The binder in this study, a nanobody, covered the edge of a β-strand near the N-terminus of an RNA-binding protein from Eubacteriales, together with a neighbouring helix and part of the C-terminal tail. Every structure and binding effect described here was a prediction, obtained by scoring modelled interfaces, and none was measured.

Target sequence: MKHEFYLKTDFIKLGQLLKAAGITDSGALAKEWIRQGSVTVGGQEETRPGRKIYPGDIIFVDGQEMEEIYVFKGTETEVFSEL

Starting nanobody: QVKLQESGGGLVQPGESLTLSCAVSVRDFSAYRMGWYRQAPGKQREMVASINGNGRTKYLDSVKGRFTVSRDNTKNTVKLQMNSLKPEDTAIYYCNALKPVPLGYIFYWGQGTQVTVSS

Predicted starting complex, target first:
Amino acid sequence: MKHEFYLKTDFIKLGQLLKAAGITDSGALAKEWIRQGSVTVGGQEETRPGRKIYPGDIIFVDGQEMEEIYVFKGTETEVFSEL
Amino acid sequence: QVKLQESGGGLVQPGESLTLSCAVSVRDFSAYRMGWYRQAPGKQREMVASINGNGRTKYLDSVKGRFTVSRDNTKNTVKLQMNSLKPEDTAIYYCNALKPVPLGYIFYWGQGTQVTVSS
């Protein structure tokens, strides 16, 4: 499952990203999955929930199903066709 | 898991109408801003219409007055009524869901439905 996340800030921490993208409902579960090695960033295993994620990064999560998060720069709510 | 399924595409003559539908599998549908995008071969994807949770709409200038987007928050559906179709409306039409989240926005896309208006 591919997700597109448009980041309003310069970065988001990996644990925050998994929760915000709906991969998990719980920040504690997100941290557990990361620390157990279920997550890669740019093809490399990442075990630190505080890893900074920037526009251009691609995250893979091996949870219940394989999920991908593509991170892009987002600056305005109107960028997404909002009135 | 968010899933979007479009339906209602087909082949029509200029001047005819089609209604596209998008079934959305989510728990908090009213929190999502919904939209219709289209992409013709060799062209960039463009926004056609959007509708936020409170019913406010926005349209591409070239479809204003011909297309109407609506949503049913009890059935988790979004519809695009396309009237007075023209050959330039030929494209794959995608349903899209956008949700504001902490520090950003998350976008979900459907698989698309083909609309062909014969010349």
């Amino acid at each position: 499952m591919k997700h597109e996340f448009y980041l309003k800030t310069d970065f988001i921490k990996l644990g925050q990203l998994l929760k915000a993208a709906g991969i998990t409902d719980s920040g504690a579960l997100a941290k557990e999955w990361i620390r157990q090695g279920s997550v890669t960033v740019g093809g490399q295993e990442e075990t630190r929930p505080g890893r900074k994620i920037y526009p251009g990064d691609i995250i893979f999560v091996d949870g219940q199903e394989m999920e991908e998060i593509y991170v892009f720069k987002g600056t305005e709510t109107e960028v997404f066709s909002e009135l | 898991q968010v899933k979007l399924q479009e339906s209602g595409g087909g082949l029509v003559q200029p001047g005819e109408s089609l209604t596209l539908s998008c079934a959305v599998s989510v728990r908090d549908f009213s929190a999502y801003r919904m939209g219709w995008y289209r992409q013709a071969p060799g062209k960039q994807r463009e926004m056609v219409a959007s509708i936020n949770g409170n019913g406010r709409t926005k349209y591409l200038d070239s479809v204003k007055g011909r297309f109407t987007v609506s949503r049913d928050n009890t059935k988790n559906t979004v519809k695009l009524q396309m009237n007075s179709l023209k050959p330039e409306d030929t494209a794959i039409y995608y349903c899209n869901a956008l949700k504001p989240v902490p520090l950003g926005y998350i976008f979900y896309w459907g698989q698309g439905t083909q609309v062909t208006v014969s010349s």

Residues are numbered sequentially along each chain, not by an antibody scheme, and all mutations were in the binder. Its CDR3 lay along the target strand, where L103, Y105 and F107 made backbone hydrogen bonds to target K8, Y6 and E4, respectively. Each candidate was built on and compared with the reference, the best design up to that point.

The first candidate combined S50Q, at a CDR2 position with no steady contact, and P102K, at a proline that grazed target F5, I12 and A20. The modelled interface was essentially unchanged, and the reference stayed. Neither new side chain engaged the target any further.

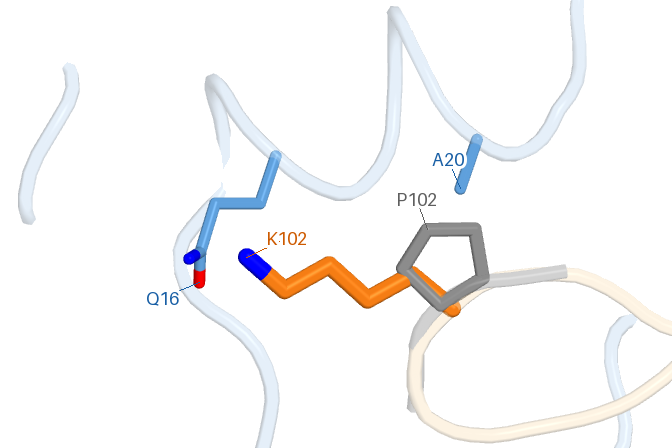
P102K near target Q16 and A20, with the old side chain gray, the new one orange and target residues blue. These views use one predicted model apiece and draw its polar contacts as dashes; the description keeps to bonds found in a majority of the models.

V101Y and L103F altered a valine resting on target F5 and A20 and a leucine resting on target T9 and I12. This candidate was predicted to bind more weakly. It could not be placed reliably, but a tyrosine may have been too bulky for the space at 101.

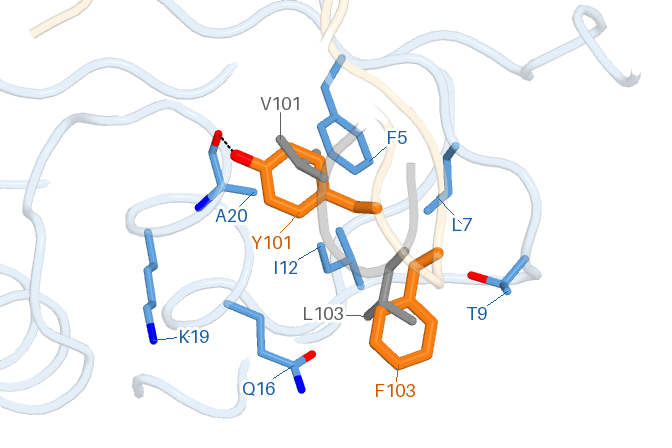
L103F and V101Y among target F5, I12, Q16 and A20.

V101M revisited that valine, alongside K58S at a CDR2 lysine that brushed target S81 and E82. The pair was predicted to diminish binding, and the pose was again uncertain. Position 101 may prefer a compact side chain, although neither substitution there was tested alone.

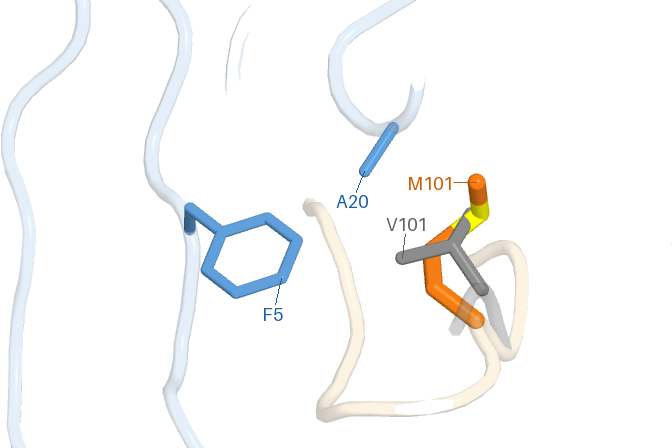
V101M beside target F5 and A20.

L103F was next paired with I106V, which shortened an isoleucine lying against target F5 and A21. Predicted binding held about level, so the reference stood. F103 extended its reach to target Q16 while V106 lost target A21, a gain and a loss that may have cancelled.

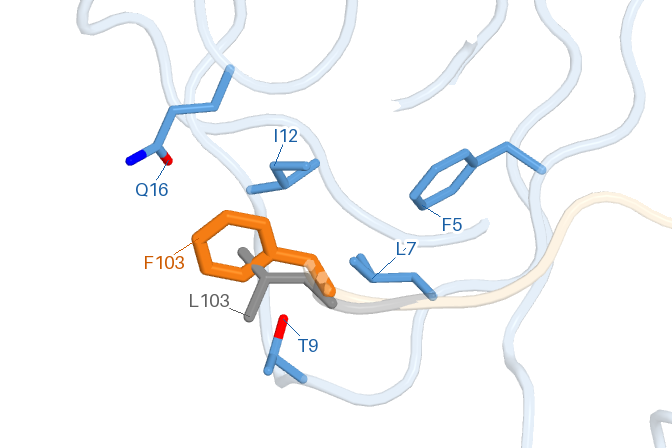
L103F with target T9, I12 and Q16.

K58I and L103Y replaced the lysine near the target's tail and the leucine on target T9 and I12. The modelled interface improved, and this candidate became the reference. I58 settled against target E78 and E82, while Y103 kept the leucine's contacts and both packed against and hydrogen-bonded to target Q16. Tyrosine plausibly suited a site with a hydrocarbon floor and a polar rim, but either mutation could have supplied the gain.

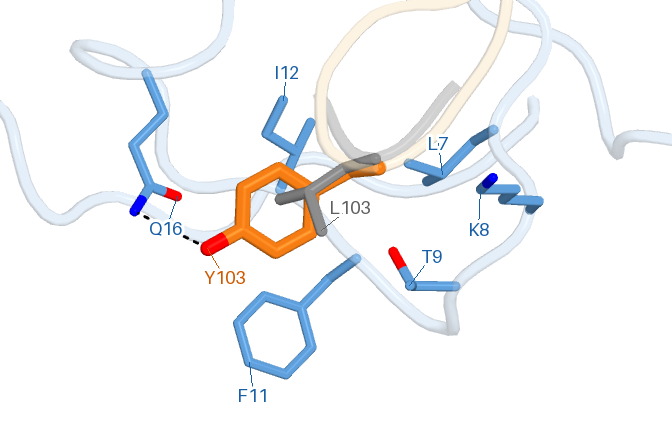
L103Y with target K8, T9, I12 and Q16.

Y105S removed a ring that lay against target Y6, K8 and F80. The result was expected to be a weaker binder. Serine kept the backbone bond to target Y6 but none of the packing, and a salt bridge from binder R33 to target E82 vanished. Strand pairing alone was evidently no substitute for the ring.

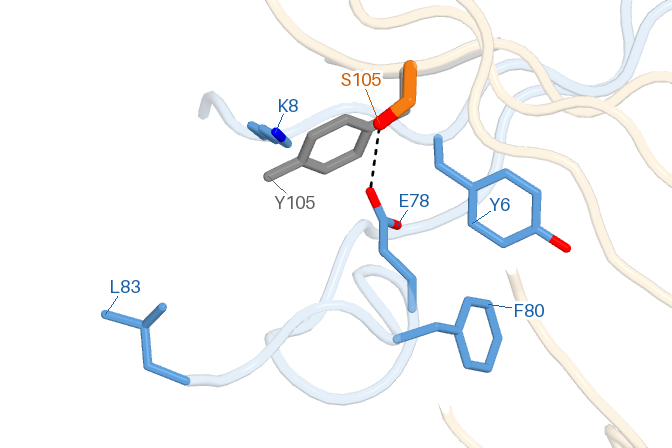
Y105S near target Y6, K8 and F80.

Y105N changed the same tyrosine, together with P102Y at the lightly contacting proline. The modelled interface deteriorated sharply. No dependable pose emerged, though loss of the ring at 105 probably contributed.

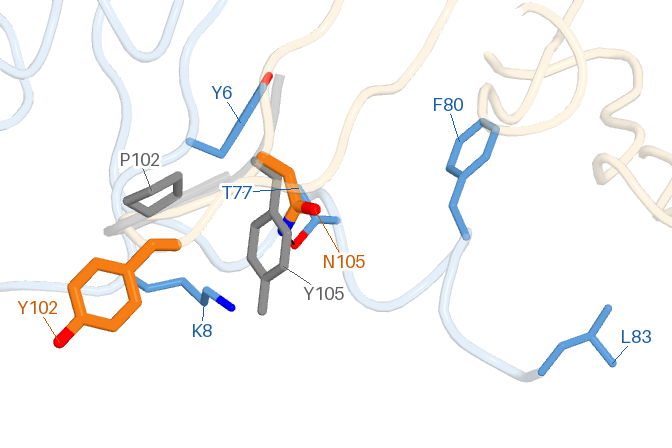
Y105N and P102Y, with target Y6, K8 and F80.

K99T exchanged a CDR3 lysine that had no steady contact with the target. It was predicted to boost binding and was carried forward. T99 made no steady contact either, but binder K3 and R45 formed salt bridges with target E65 and E4, and binder P102 settled onto target A20. The effect seemed indirect, perhaps because a β-branched residue helped set the shape of the loop.

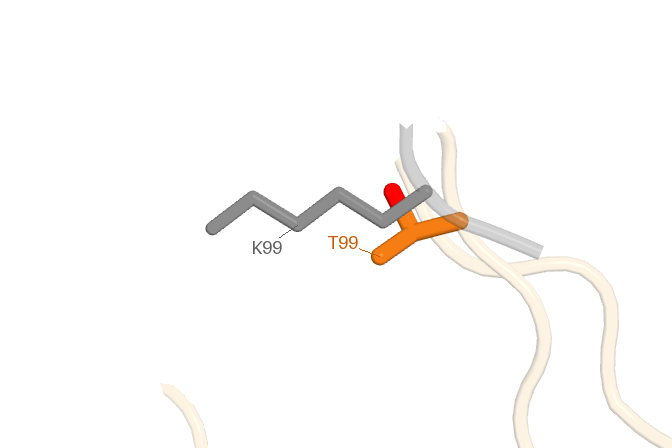
K99T, with no target residue close enough to be drawn.

P102Y and Y103Q replaced the proline now on target A20 and the tyrosine on target I12 and Q16. Binding was predicted to weaken. Y102 touched target Q16 instead of A20, while Q103 left Q16 and hydrogen-bonded to target T9 and the backbone of F11. These new polar bonds apparently did not make up for the contacts given up.

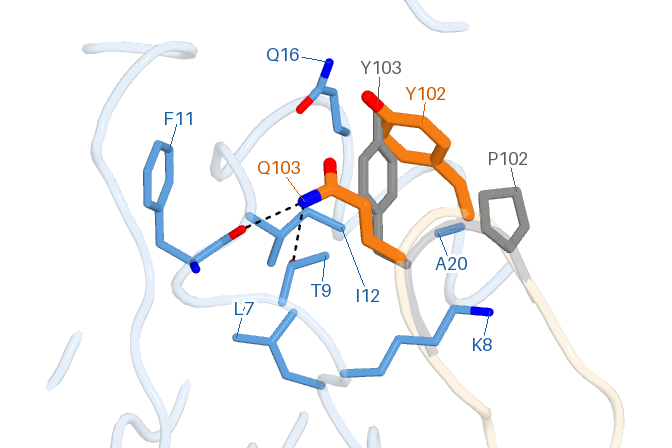
Y103Q and P102Y with target T9, F11, Q16 and A20.

Y103F and Y105F stripped the hydroxyls from two tyrosines, one bonded to target Q16 and the other lying on target Y6, K8 and V79. The modelled interface deteriorated. F103 still packed but lost the hydrogen bond to Q16, F105 traded target K8 and V79 for G74 and E76, and the binder's R45 salt bridge disappeared. At least one hydroxyl therefore seemed to matter.

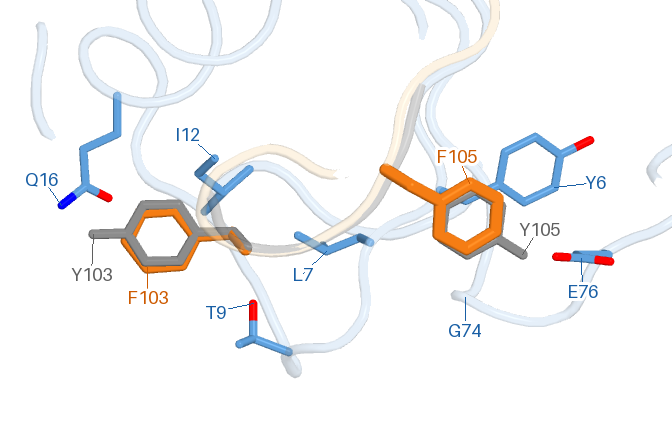
Y105F and Y103F with target Y6, Q16, G74 and E76.

Y103V was combined with Y108L, at a tyrosine that touched target H3 and hydrogen-bonded to the backbone of target A21. This candidate was expected to be a much weaker binder. Its placement was unreliable, but neither aliphatic side chain could have supplied the hydrogen bond its tyrosine had made.

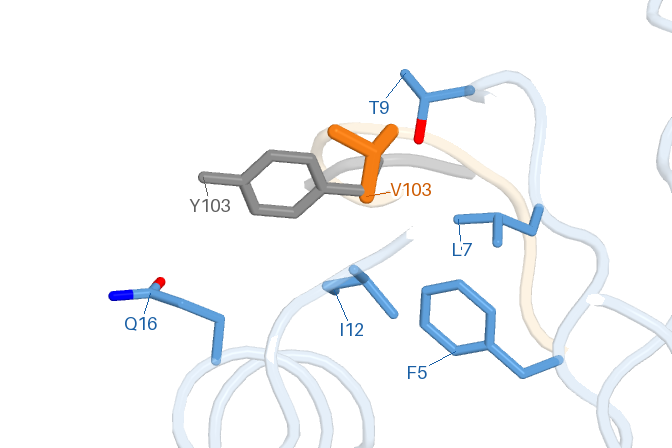
Y103V near target I12 and Q16.

Y103D and I106V altered the partner of target Q16 and the isoleucine spanning target H3, F5 and A21. Predicted binding fell steeply. D103 no longer reached Q16, V106 lost H3, and binder P102 left target A20. Since I106V had been tolerated in an earlier pairing, the likelier cause was a short, charged side chain against hydrophobic target I12.

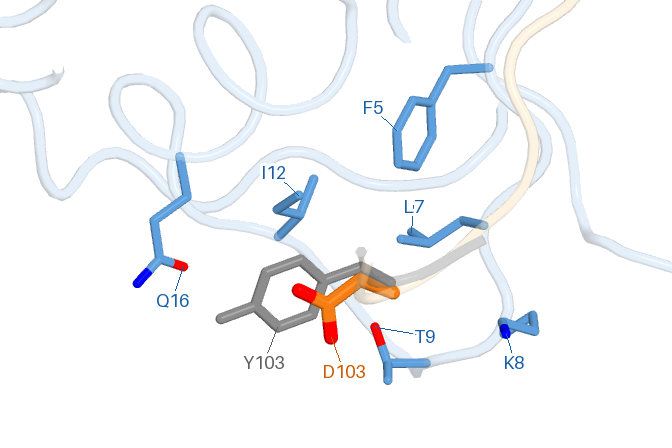
Y103D beside target T9, I12 and Q16.

Y103H and Y105W put different rings in place of the tyrosines facing target Q16 and Y6. The candidate was predicted to bind more weakly. W105 spread onto target G74, T75 and E76, but H103 lost Q16, and binder R45, P102 and I106 each gave up a contact. Broader coverage at one position apparently could not offset the losses elsewhere.

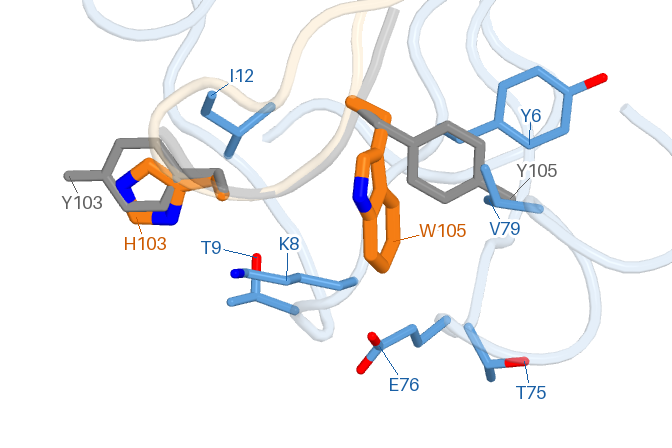
Y105W and Y103H with target Y6, I12, T75 and E76.

M34I changed a CDR1 residue with no steady contact, and P100L a proline that only skimmed target L83. The pair was predicted to bind more tightly and became the reference. I34 stayed out of the interface, whereas L100 packed against target F80 and L83. Binder Y105 gained a hydrogen bond to the backbone of target T75, although the R45 salt bridge was lost. Leucine filling a hydrophobic patch was the most direct explanation, but I34 may also have helped.

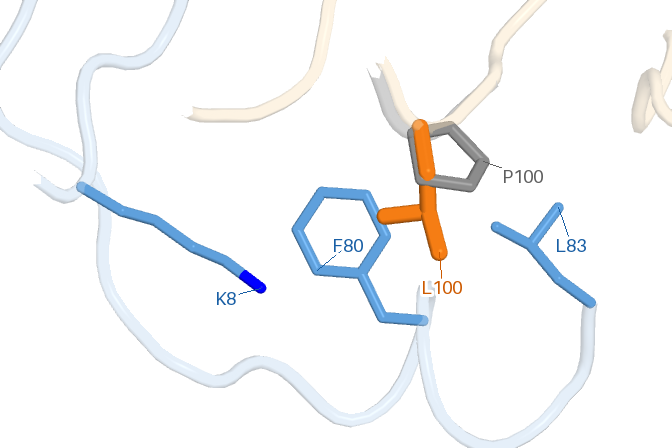
P100L beside target F80 and L83.

S30I replaced a CDR1 serine that lacked any steady contact. The modelled interface was no better or worse, and the mutation was not kept. The isoleucine likewise found no partner.

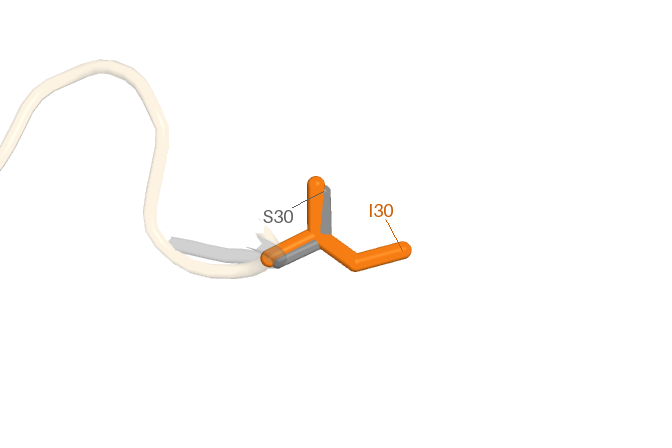
S30I, with no target residue within drawing range.

Y103W and Y105S replaced the tyrosine bonded to target Q16 and the one now contacting target Y6, G74, T75 and F80. Together they were predicted to diminish binding. W103 packed broadly on target F5, I12, Q16 and A20 but made no hydrogen bond to Q16, and S105 kept only its backbone bond. Y105S had been unfavourable alone, so the effect of tryptophan remained unclear.

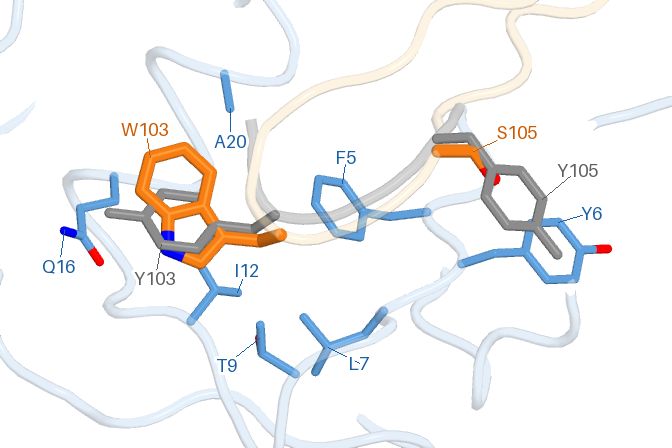
Y103W and Y105S with target F5, Y6, Q16 and A20.

Y103F was then joined by F107N, at a phenylalanine that paired with the backbone of target E4 and lay on target Y6. The modelled interface deteriorated greatly. The nanobody took a different pose, in which both positions lost their strand pairing. F103 had preserved that pairing in other candidates, suggesting that the ring at 107 helped hold CDR3 in place.

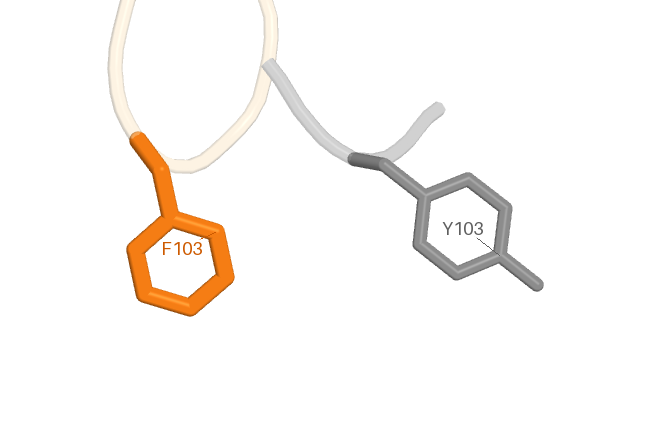
Y103F, with the old binder laid onto the new pose and no target residue near enough to draw.

Y105R and Y108N changed the tyrosines that hydrogen-bonded to the backbones of target T75 and A21. A far weaker binder was expected, and no trustworthy pose was found. Both residues could still donate hydrogen bonds, so the missing aromatic rings may have mattered.

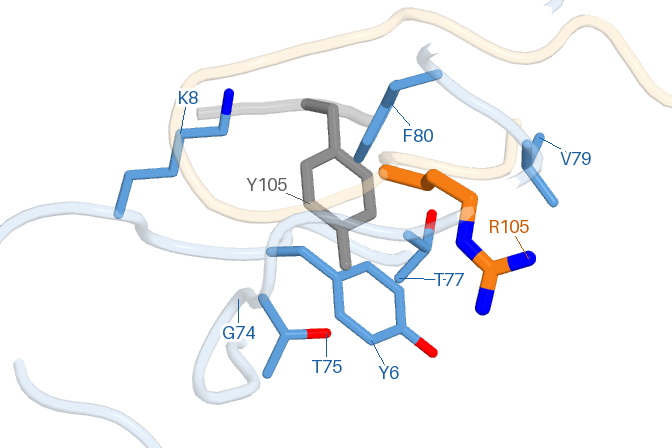
Y105R laid onto the earlier design's pose, near target Y6, T75 and F80.

L98M and Y105L replaced a leucine touching target V79 and L83 and the tyrosine on target Y6, G74 and F80. This candidate was predicted to bind much more weakly. With its pose unresolved, the cause could not be assigned, though the result fitted the other candidates that lacked Y105.

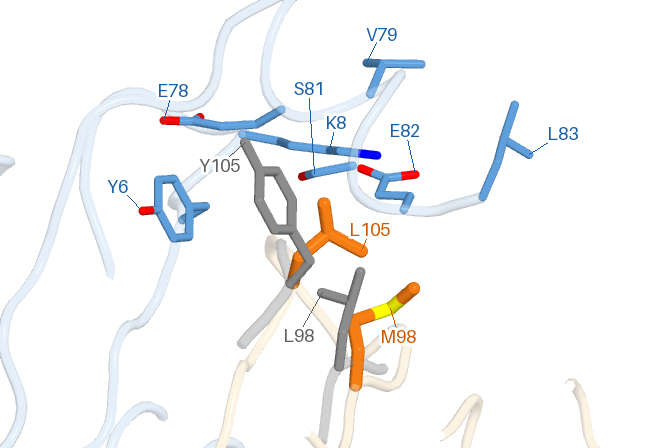
Y105L and L98M with target Y6, V79 and L83.

The best design overall carried M34I, K58I, K99T, P100L and L103Y. It was predicted to bind far more tightly than the starting nanobody, and its interface was modelled with confidence.

Final nanobody: QVKLQESGGGLVQPGESLTLSCAVSVRDFSAYRIGWYRQAPGKQREMVASINGNGRTIYLDSVKGRFTVSRDNTKNTVKLQMNSLKPEDTAIYYCNALTLVPYGYIFYWGQGTQVTVSS

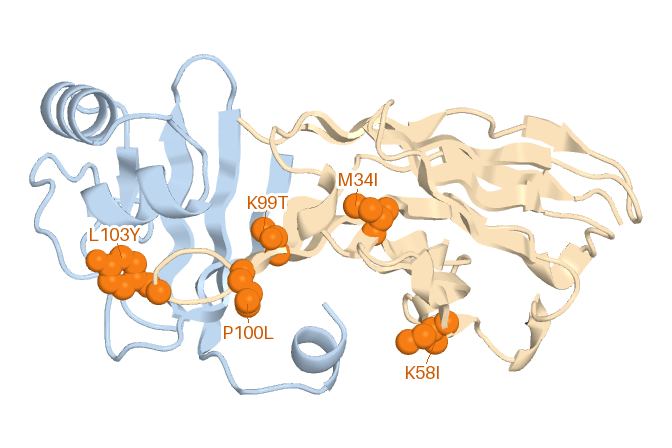
The final complex, with the target pale blue, the binder pale orange and the side chains that differ from the start as orange spheres.

For this target, the predictions favour a CDR3 that pairs through binder positions 103, 105 and 107 with the backbone of target K8, Y6 and E4, and covers that strand with aromatic side chains. Tyrosine was preferred at 103, where it packed on target I12 and hydrogen-bonded to Q16, and at 105, where it lay between target Y6 and the tail. F107 on target Y6 and Y108 on target H3 and A21 appeared worth keeping, although they were changed only in combination. Around these rings, the favoured arrangement had compact hydrophobic residues at 101, 102 and 106 against target F5, A20 and A21, leucines at 98 and 100 against target V79, F80 and L83, and a threonine at 99 just outside the interface. The predictions argue against small or charged replacements for the rings and, more tentatively, against extra bulk at 101 or trading a tyrosine's hydrogen bond for packing alone.